User: Which surface does this antibody Fv cover on the U-box domain of Arabidopsis thaliana U-box domain-containing protein 18?

Target: LKVEDLLCPISLEIMTDPVVIETGHTYDRSSITKWFGSGNITCPITGKILTSTELVDNVSVRQVIRKHCKTNGIV

Starting Fv: VH: EVQLVESGGGLVQPGGSLRLSCAASGFRFRYVIMNWVRQAPGKGLEWVGQINNKERGGTTHYAESVKGRFTISRDDSKNSLYLQMNSLKTEDTAVYYCARKTPFSSKSFYWGQGTTVTVSS VL: DIVMTQTPLSLSVTPGQPASISCKSSQSVVNEAFGTFLNWVLQKPGQSPQRLIYEASNRDSGVPDRFSGSGSGTDFTLKISRVEAEDVGVYYCMQTLRRLTFGQGTKLEIK

Structure prediction before any mutation:
């Protein structure tokens, strides 16, 4: 698993709270919340209009991020 | 770390063709808008064209000066961007850079070190 | 397309003195959700262009603190508080909000 898979598509930083949206794409919660909070109701990657802005925890990605950070001494 | 490495530059005669490549690493290439930018000797920076990610249709746009002669393509399985240049003119002589951008931040903008194309008889 | 206009196009500065470069865009380069899409780039003699400032005011890694960017909307300024010999080159503003466009460049020289 490459570090690039752990980066938020919006912030381009390693995610701290990865969440999945309707399209199946994962973002950092803070970034996607900011996107939706500005009045956007689209998937940032695809541009598709969403029927819901509900966020679902991406537990598997979170676990990979935690392992990556522990291995590399990142808090 | 992000890397963009251009290749394929060289000397070519007017009317000729050349294909440039750009190898990308350190980011999710398939999610980003990729661009070609050039700089003629002693001149400023000029946008050549762009290609969107495939999930947004992979659409291309070109500067008027190259439209109809240049074609941008991408191969997401190889993390590679290409520029096919046909019907080359002496004014196409430049250093060509590939560049990454996203619609979410100007921090996301990144470009390589360039490859030199010389169009000369 | 968003037209980027730089002034001055050429600047001759005594070492140790400040320098200021203006960049104006024909349309706002601000996105409500994600901020300002304005970068400053320096091309030193014989080198490829390098980013100095992103998002109008943030210095890139390794850029000395004598460089600062400011501005909003359509009007932006790059300032060098004390110009040094290594600052010689051509400075470009550029926007990444839409199709990439670049200012004409400002050549900075030491007099």
């Amino acid at each position: 698993l490459k570090v690039e898979d752990l980066l938020c598509p919006i912030s381009l930083e390693i995610m701290t709270d990865p969440v999945v949206i309707e399209t199946g794409h994962t973002y950092d919660r803070s970034s996607i919340t900011k996107w939706f909070g500005s009045g956007n109701i689209t998937c940032p990657i695809t541009g598709k209009i969403l029927t819901s802005t509900e966020l679902v925890d991406n537990v598997s990605v979170r676990q990979v991020i935690r392992k990556h950070c522990k291995t590399n001494g990142i808090v | 770390e992000v890397q963009l490495v251009e290749s394929g530059g060289g000397l070519v005669q007017p009317g000729g063709s050349l294909r440039l490549s750009c190898a990308a690493s350190g980011f999710r290439f398939r999610y980003v808008i990729m661009n070609w930018v050039r700089q003629a000797p002693g001149k400023g920076l000029e946008w050549v064209g762009q290609i969107n990610n495939k999930e947004r249709g992979g659409t291309t746009h070109y500067a008027e000066s190259v439209k109809g002669r240049f074609t941008i393509s991408r191969d997401d399985s190889k993390n590679s961007l290409y520029l096919q240049m046909n019907s080359l003119k002496t004014e196409d002589t430049a250093v060509y850079y590939c560049a990454r951008k996203t619609p979410f931040s100007s921090k996301s903008f990144y470009w390589g070190q360039g490859t030199t194309v010389t169009v000369s008889s | 397309d968003i037209v980027m206009t730089q002034t001055p196009l050429s600047l001759s500065v005594t070492p140790g003195q400040p320098a200021s470069i203006s960049c104006k865009s024909s349309q706002s380069v601000v996105n409500e959700a994600f901020g300002t899409f304005l970068n400053w780039v320096l091309q030193k003699p014989g080198q490829s262009p390098q980013r100095l400032i992103y998002e109008a005011s943030n210095r890139d890694s390794g850029v000395p603190d004598r460089f600062s960017g400011s501005g909003s909307g359509t009007d932006f300024t790059l300032k060098i508080s004390r110009v040094e010999a290594e600052d010689v080159g051509v400075y470009y503003c550029m926007q990444t909000l839409r199709r990439l466009t670049f200012g004409q460049g400002t050549k900075l020289e030491i007099k």

Advisor: Mostly loops, around target Ile10 and Pro44 to Thr46, plus helical Asp5 and Trp35 and strand residue His25. Numbering is sequential along each chain, not an antibody scheme. All structures and binding effects here are computed from modelled interfaces, not measured.

User: Would heavy-chain glycine 26 to arginine, phenylalanine 27 to lysine and arginine 56 to tyrosine mature affinity?

Advisor: No, predicted affinity erodes. In CDR-H2, Arg56 hydrogen-bonds to the backbone of target Pro44 and Ile45. Losing that may matter, but the variant cannot be placed reliably, and no swap is isolated.

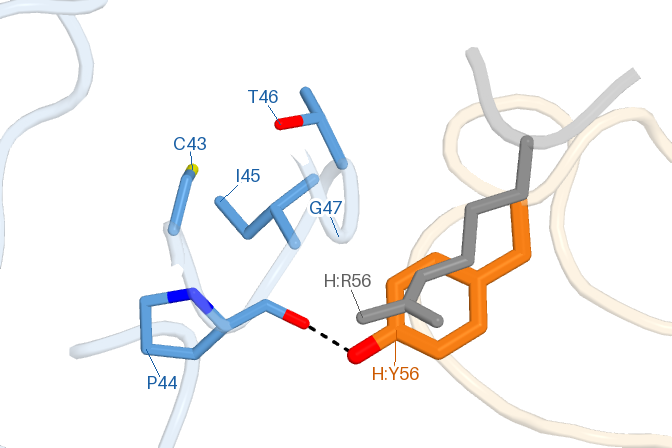
Heavy-chain arginine 56 to tyrosine near target Pro44 and Ile45, with the old side chain gray, the new orange and the target blue. Here and below, any dashes link polar atoms that lie close in one sampled model; some don't hold up in repeat predictions, and the text doesn't count them.

User: Do heavy-chain glutamate 55 to tyrosine, arginine 56 to glutamine and phenylalanine 104 to threonine, with light-chain phenylalanine 34 to lysine, strengthen binding?

Advisor: No, predicted binding weakens, with no dependable pose. Both phenylalanines lie against target Ile10 and Trp35, a greasy patch that polar replacements probably suit poorly.

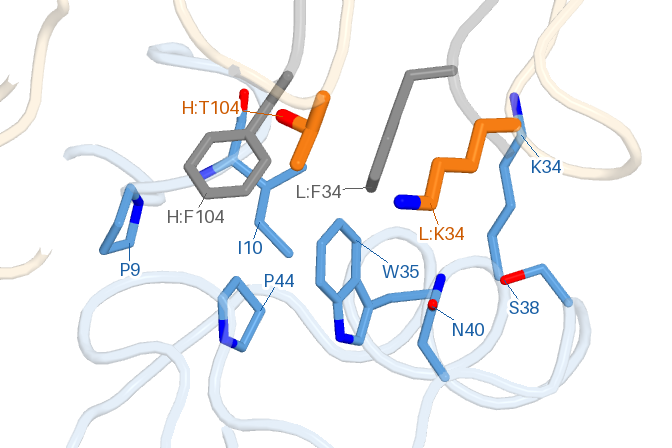
Heavy-chain phenylalanine 104 to threonine and light-chain phenylalanine 34 to lysine, near target Ile10 and Trp35.

User: What do heavy-chain glutamate 55 to phenylalanine and serine 105 to asparagine, with light-chain asparagine 58 to serine, do to the interaction?

Advisor: They greatly tighten the predicted interaction, making this variant the incumbent. Heavy-chain Phe55 trades a hydrogen bond to target His25 for packing against it, still covering Ile45 and Thr46. In CDR-H3, Asn105 bonds to the backbone of target Ile10 and Ser11 and touches Leu12, where serine had no lasting contact. Heavy-chain Tyr31 and Asn53 gain hydrogen bonds to target His25 and the Ile45 backbone, respectively. Light-chain position 58 stays outside the interface.

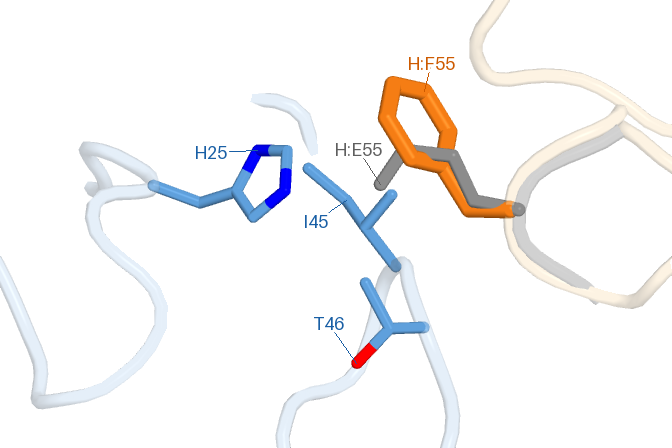
Heavy-chain glutamate 55 to phenylalanine, near target His25, Ile45 and Thr46.

User: Should heavy-chain phenylalanine 55 to glutamate, phenylalanine 104 to tyrosine and serine 108 to alanine, with light-chain arginine 99 to tyrosine, enter affinity maturation?

Advisor: No, they seem to undermine predicted binding. Heavy-chain Tyr104 adds a bond to the target's Pro44 backbone, but heavy-chain position 55 leaves target His25, and the new hydrogen bonds from heavy-chain Tyr31 and Asn53 disappear.

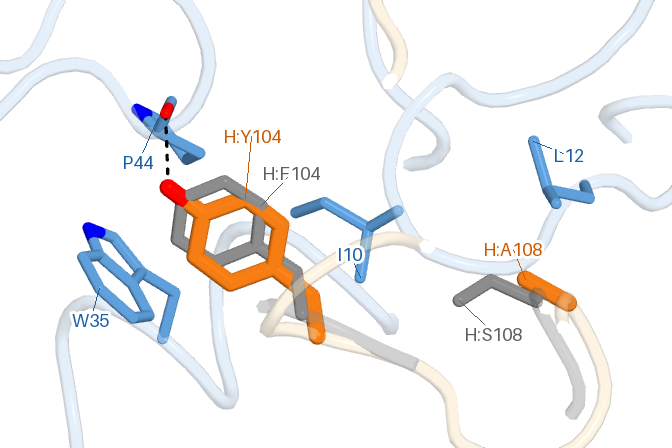
Heavy-chain phenylalanine 104 to tyrosine and serine 108 to alanine, near target Leu12, Trp35 and Pro44.

User: Is the variant with heavy-chain arginine 28 to alanine and serine 108 to alanine worse than the incumbent?

Advisor: No, it is predicted to be equivalent, and the incumbent stays. In CDR-H1, Ala28 still touches target Glu4 but gives up Asp5 and the Leu7 backbone. Heavy-chain Arg30 forms a salt bridge with target Asp5, perhaps compensating.

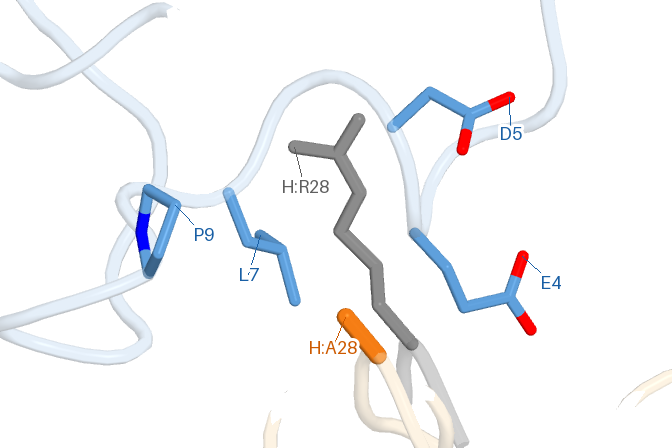
Heavy-chain arginine 28 to alanine, near target Glu4 and Asp5.

User: Would heavy-chain arginine 28 to alanine with light-chain arginine 99 to tyrosine mature affinity?

Advisor: No, modelled affinity erodes. Heavy-chain Arg30 again pairs with target Asp5. Light-chain position 99, in CDR-L3, makes no stable contact either way, so the contacts leave the drop unexplained.

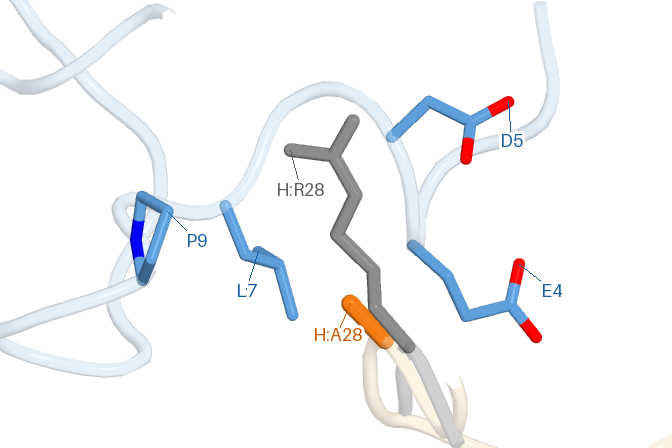
Heavy-chain arginine 28 to alanine, near target Asp5 and Leu7.

User: Do heavy-chain arginine 28 to alanine, serine 106 to proline and serine 108 to alanine strengthen binding?

Advisor: No, predicted binding stays about the same. Heavy-chain Pro106, like serine, stays off the target and adds nothing evident to the two alanines.

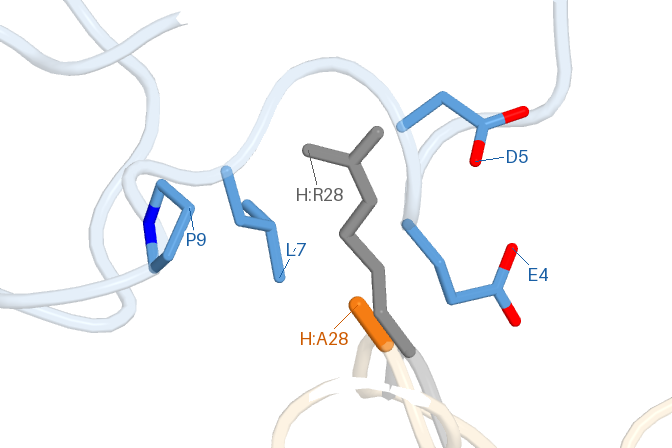
Heavy-chain arginine 28 to alanine, near target Glu4 and Leu7.

User: What do heavy-chain arginine 28 to alanine and serine 108 to alanine do alongside light-chain arginine 99 to tyrosine?

Advisor: They loosen the modelled interaction, although heavy-chain Ala108 rests against target Leu12. The alanines alone are neutral, which implicates light-chain Tyr99 in this setting, presumably indirectly.

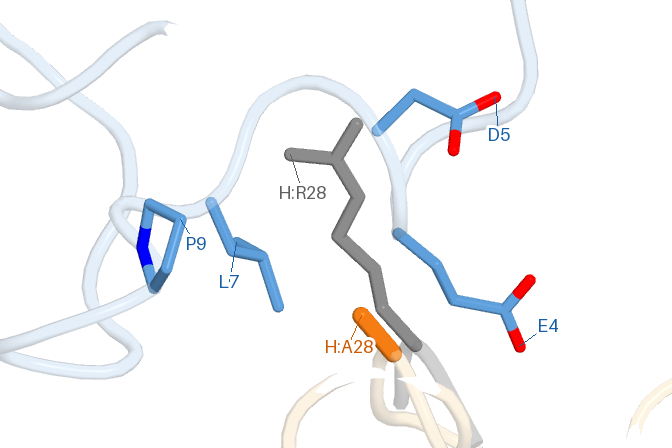
Heavy-chain arginine 28 to alanine, near target Asp5 and Pro9.

User: Should heavy-chain phenylalanine 55 to glutamate and asparagine 105 to serine enter affinity maturation?

Advisor: No, they severely undermine predicted binding. Heavy-chain Glu55 bonds to target His25 but leaves Ile45, and heavy-chain Ser105 loses the hold on target Ile10 to Leu12. This reversal suggests the pair, rather than light-chain Ser58, drives the earlier gain.

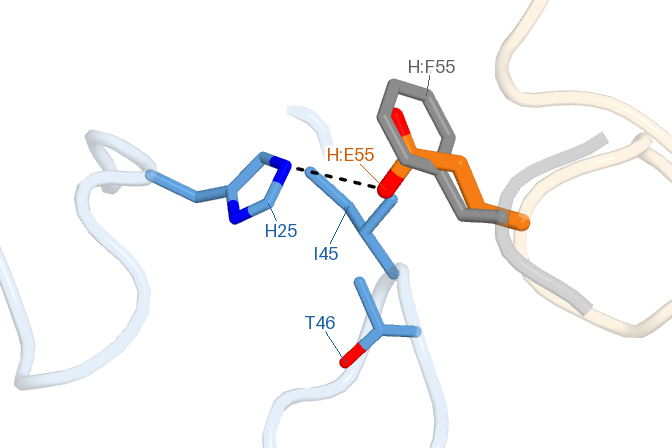
Heavy-chain phenylalanine 55 to glutamate, near target His25 and Ile45.

User: Is the variant with heavy-chain phenylalanine 27 to glutamate, arginine 28 to histidine and asparagine 53 to valine, plus light-chain phenylalanine 34 to methionine, worse?

Advisor: Yes, it is predicted to be far worse, and the pose moves. Heavy-chain Val53 lacks the amide that bonds to the target's Ile45 backbone. Light-chain Met34 keeps target Trp35 but loses Ile10 and Lys34. New CDR-H1 contacts with target Val3 and Leu12 apparently cannot compensate.

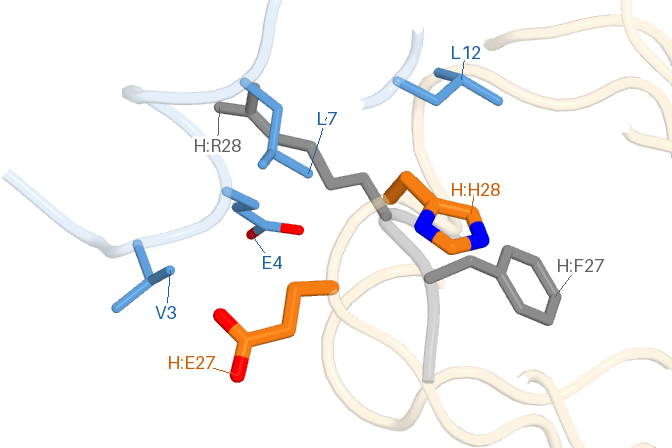
Heavy-chain arginine 28 to histidine and phenylalanine 27 to glutamate near target Val3 and Leu12, with the old binder overlaid on the new pose.

User: Would heavy-chain phenylalanine 55 to asparagine with light-chain glutamate 32 to serine mature affinity?

Advisor: No, predicted affinity erodes sharply, and the placement is uncertain. Light-chain Glu32 only grazes target Ser38, so losing the ring over target His25 and Ile45 is the likelier cause.

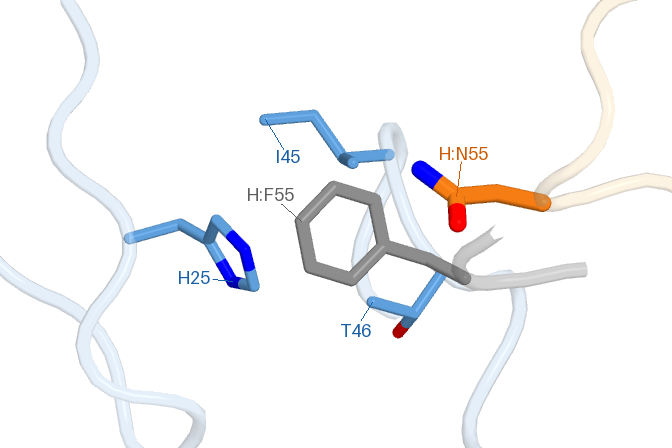
Heavy-chain phenylalanine 55 to asparagine, near target His25 and Ile45.

User: Do heavy-chain glycine 26 to histidine, phenylalanine 27 to lysine and arginine 100 to tryptophan strengthen binding?

Advisor: No, computed binding gets much weaker. The original residues merely brush target Glu4, Leu7 and Leu12. Disturbed loop shape is plausible, but no trustworthy pose confirms it.

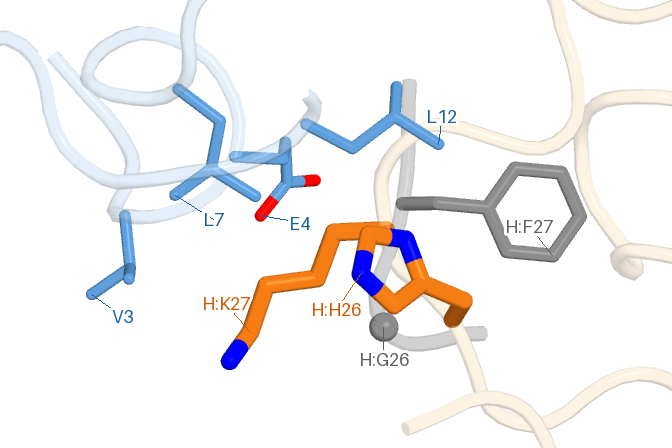
Heavy-chain phenylalanine 27 to lysine and glycine 26 to histidine, near target Glu4 and Leu7.

User: What do heavy-chain phenylalanine 55 to glutamate, phenylalanine 104 to tyrosine and serine 108 to alanine do with light-chain arginine 98 to glycine?

Advisor: Nothing notable; the predicted interaction holds. Heavy-chain Tyr104 covers target Ile10, Trp35 and Pro44 and bonds to the Pro44 backbone, while heavy-chain Glu55 leaves target His25. Light-chain position 98 has no lasting contact before or after.

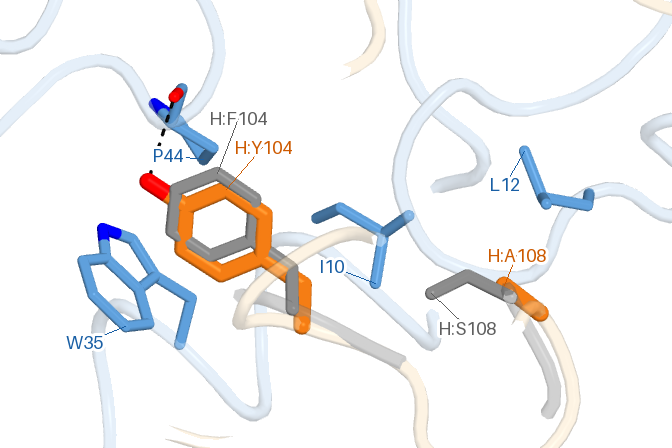
Heavy-chain phenylalanine 104 to tyrosine and serine 108 to alanine, near target Ile10, Leu12 and Trp35.

User: Should heavy-chain phenylalanine 55 to glutamate and serine 108 to alanine, with light-chain threonine 96 to leucine, enter affinity maturation?

Advisor: No, they are expected to undermine binding. Heavy-chain Glu55 bonds to target His25, but heavy-chain Asn105 lets go of target Ser11 and Leu12. Light-chain Leu96 adds no contact.

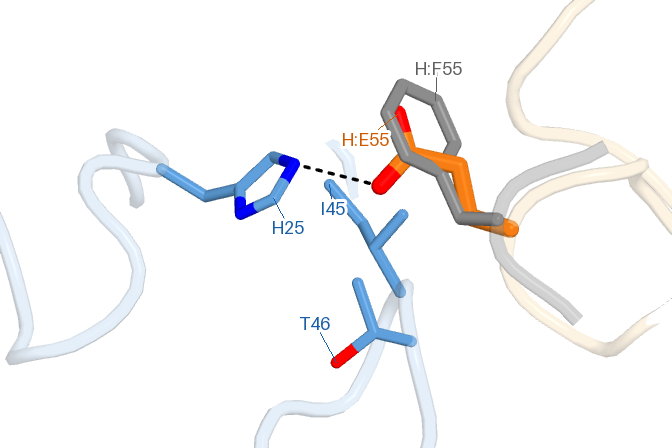
Heavy-chain phenylalanine 55 to glutamate, near target His25 and Thr46.

User: Is heavy-chain phenylalanine 55 to glutamate with light-chain alanine 33 to glycine worse than the incumbent?

Advisor: Yes, predicted binding is worse. Light-chain Gly33 gains a hydrogen bond from its backbone to target Lys34 but lacks the methyl that meets Trp35. Packing on target His25 also goes.

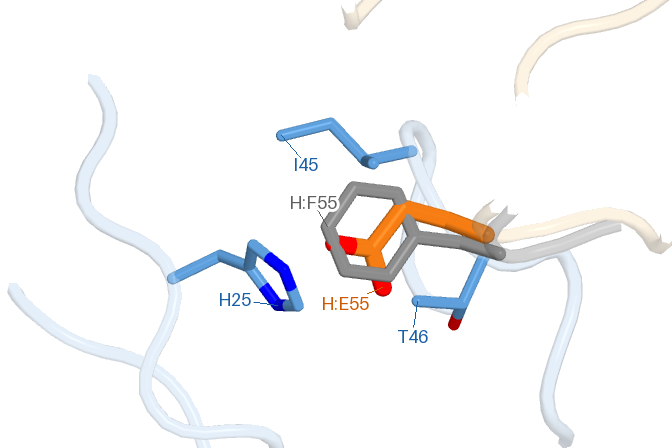
Heavy-chain phenylalanine 55 to glutamate, near target Ile45 and Thr46.

User: Would heavy-chain phenylalanine 55 to glutamate with light-chain arginine 98 to glutamate mature affinity?

Advisor: No, predicted affinity stays flat. Heavy-chain Glu55 bonds to target His25 and loses Ile45. Both variants that tolerate this glutamate also replace light-chain Arg98, hinting at a compensation the contacts do not explain.

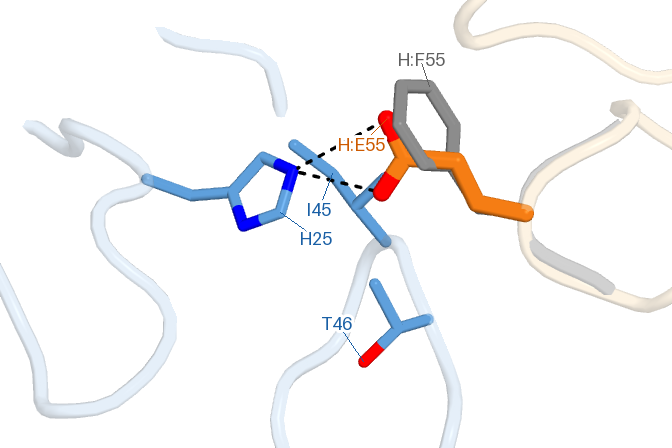
Heavy-chain phenylalanine 55 to glutamate, near target His25, Ile45 and Thr46.

User: Do heavy-chain arginine 28 to alanine and lysine 101 to serine, with light-chain arginine 98 to glycine and arginine 99 to tyrosine, strengthen binding?

Advisor: Yes, predicted binding strengthens, and all four swaps join the incumbent. Of these, only heavy-chain Ala28 touches the target, at Glu4, while heavy-chain Arg30 takes over target Asp5. Shedding four positive charges may help, but no single swap earns the credit.

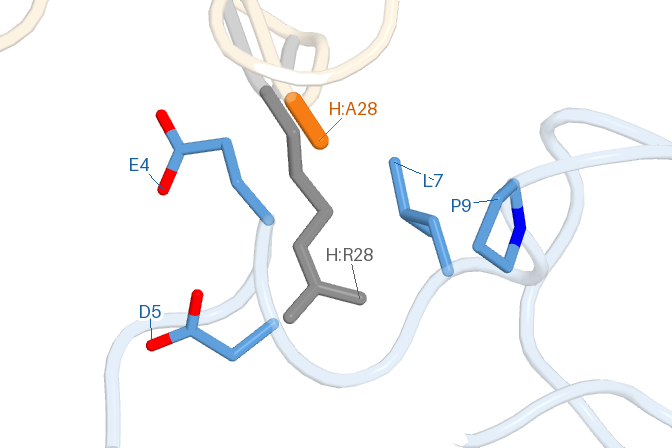
Heavy-chain arginine 28 to alanine, near target Glu4, Asp5 and Leu7.

User: What do heavy-chain asparagine 52 to aspartate and serine 106 to proline do to the interaction?

Advisor: They tighten the predicted interaction, and both carry forward. Neither position holds the target before or after, and heavy-chain Ala28 leaves target Glu4, so contacts offer no explanation. The swaps might steady their loops, though the proline looks neutral in the earlier variant.

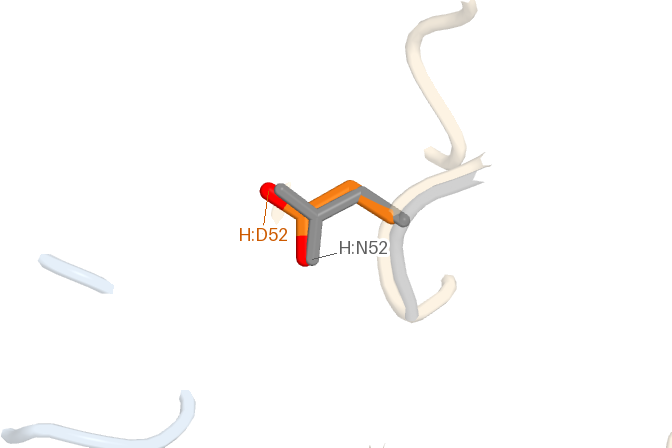
Heavy-chain asparagine 52 to aspartate, with no target residue close enough to draw.

User: Should heavy-chain arginine 56 to methionine and phenylalanine 104 to arginine, with light-chain glutamate 32 to leucine, enter affinity maturation?

Advisor: No, they badly undermine predicted binding, leaving no reliable pose. Methionine cannot reproduce arginine's hydrogen bonds to the target backbone, and heavy-chain Arg104 would bring charge against target Ile10, Trp35 and Pro44. Either could contribute.

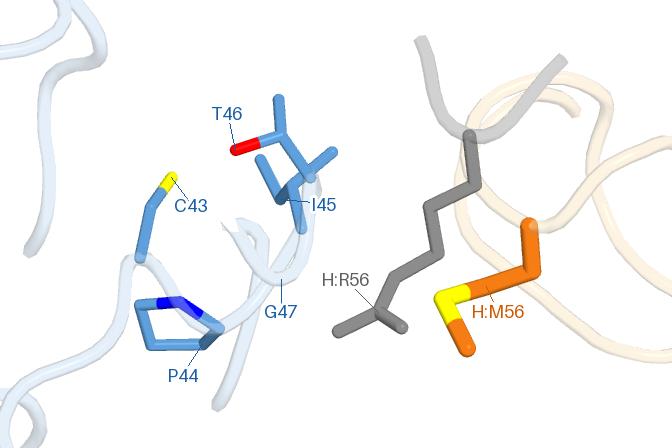
Heavy-chain arginine 56 to methionine, near target Pro44, Ile45 and Thr46.

User: Which design is best overall?

Advisor: The incumbent, predicted to bind far better than the start, with a confidently modelled interface. It carries heavy-chain Ala28, Asp52, Phe55, Ser101, Asn105 and Pro106, and light-chain Ser58, Gly98 and Tyr99.

Final Fv: VH: EVQLVESGGGLVQPGGSLRLSCAASGFAFRYVIMNWVRQAPGKGLEWVGQIDNKFRGGTTHYAESVKGRFTISRDDSKNSLYLQMNSLKTEDTAVYYCARSTPFNPKSFYWGQGTTVTVSS VL: DIVMTQTPLSLSVTPGQPASISCKSSQSVVNEAFGTFLNWVLQKPGQSPQRLIYEASSRDSGVPDRFSGSGSGTDFTLKISRVEAEDVGVYYCMQTLGYLTFGQGTKLEIK

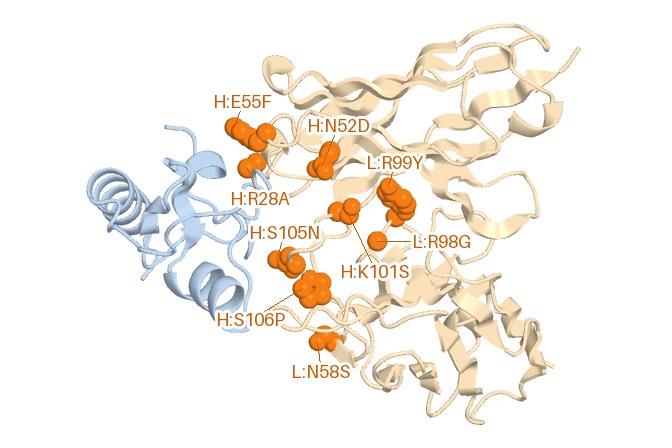
The final complex, with the target pale blue, the binder pale orange and changed side chains as orange spheres.

User: What does this target want from a binder?

Advisor: The predictions favor aromatic rings on two patches: heavy-chain Phe55 over target His25, Ile45 and Thr46, and heavy-chain Phe104 with light-chain Phe34 over target Ile10 and Trp35. Heavy-chain Tyr31 and light-chain Ala33 extend that packing.

They also favor hydrogen-bonding side chains facing exposed backbone: heavy-chain Asn53 and Arg56 at the target's Pro44–Ile45 loop, and heavy-chain Asn105 at target Ile10 and Ser11. Heavy-chain Arg30 supplies a positive partner for target Asp5, while several other positive charges appear dispensable.

They disfavor variants that make those aromatic positions polar or charged, replace heavy-chain Asn53 or Arg56, or disturb heavy-chain Gly26 and Phe27, although each warning rests on combined swaps.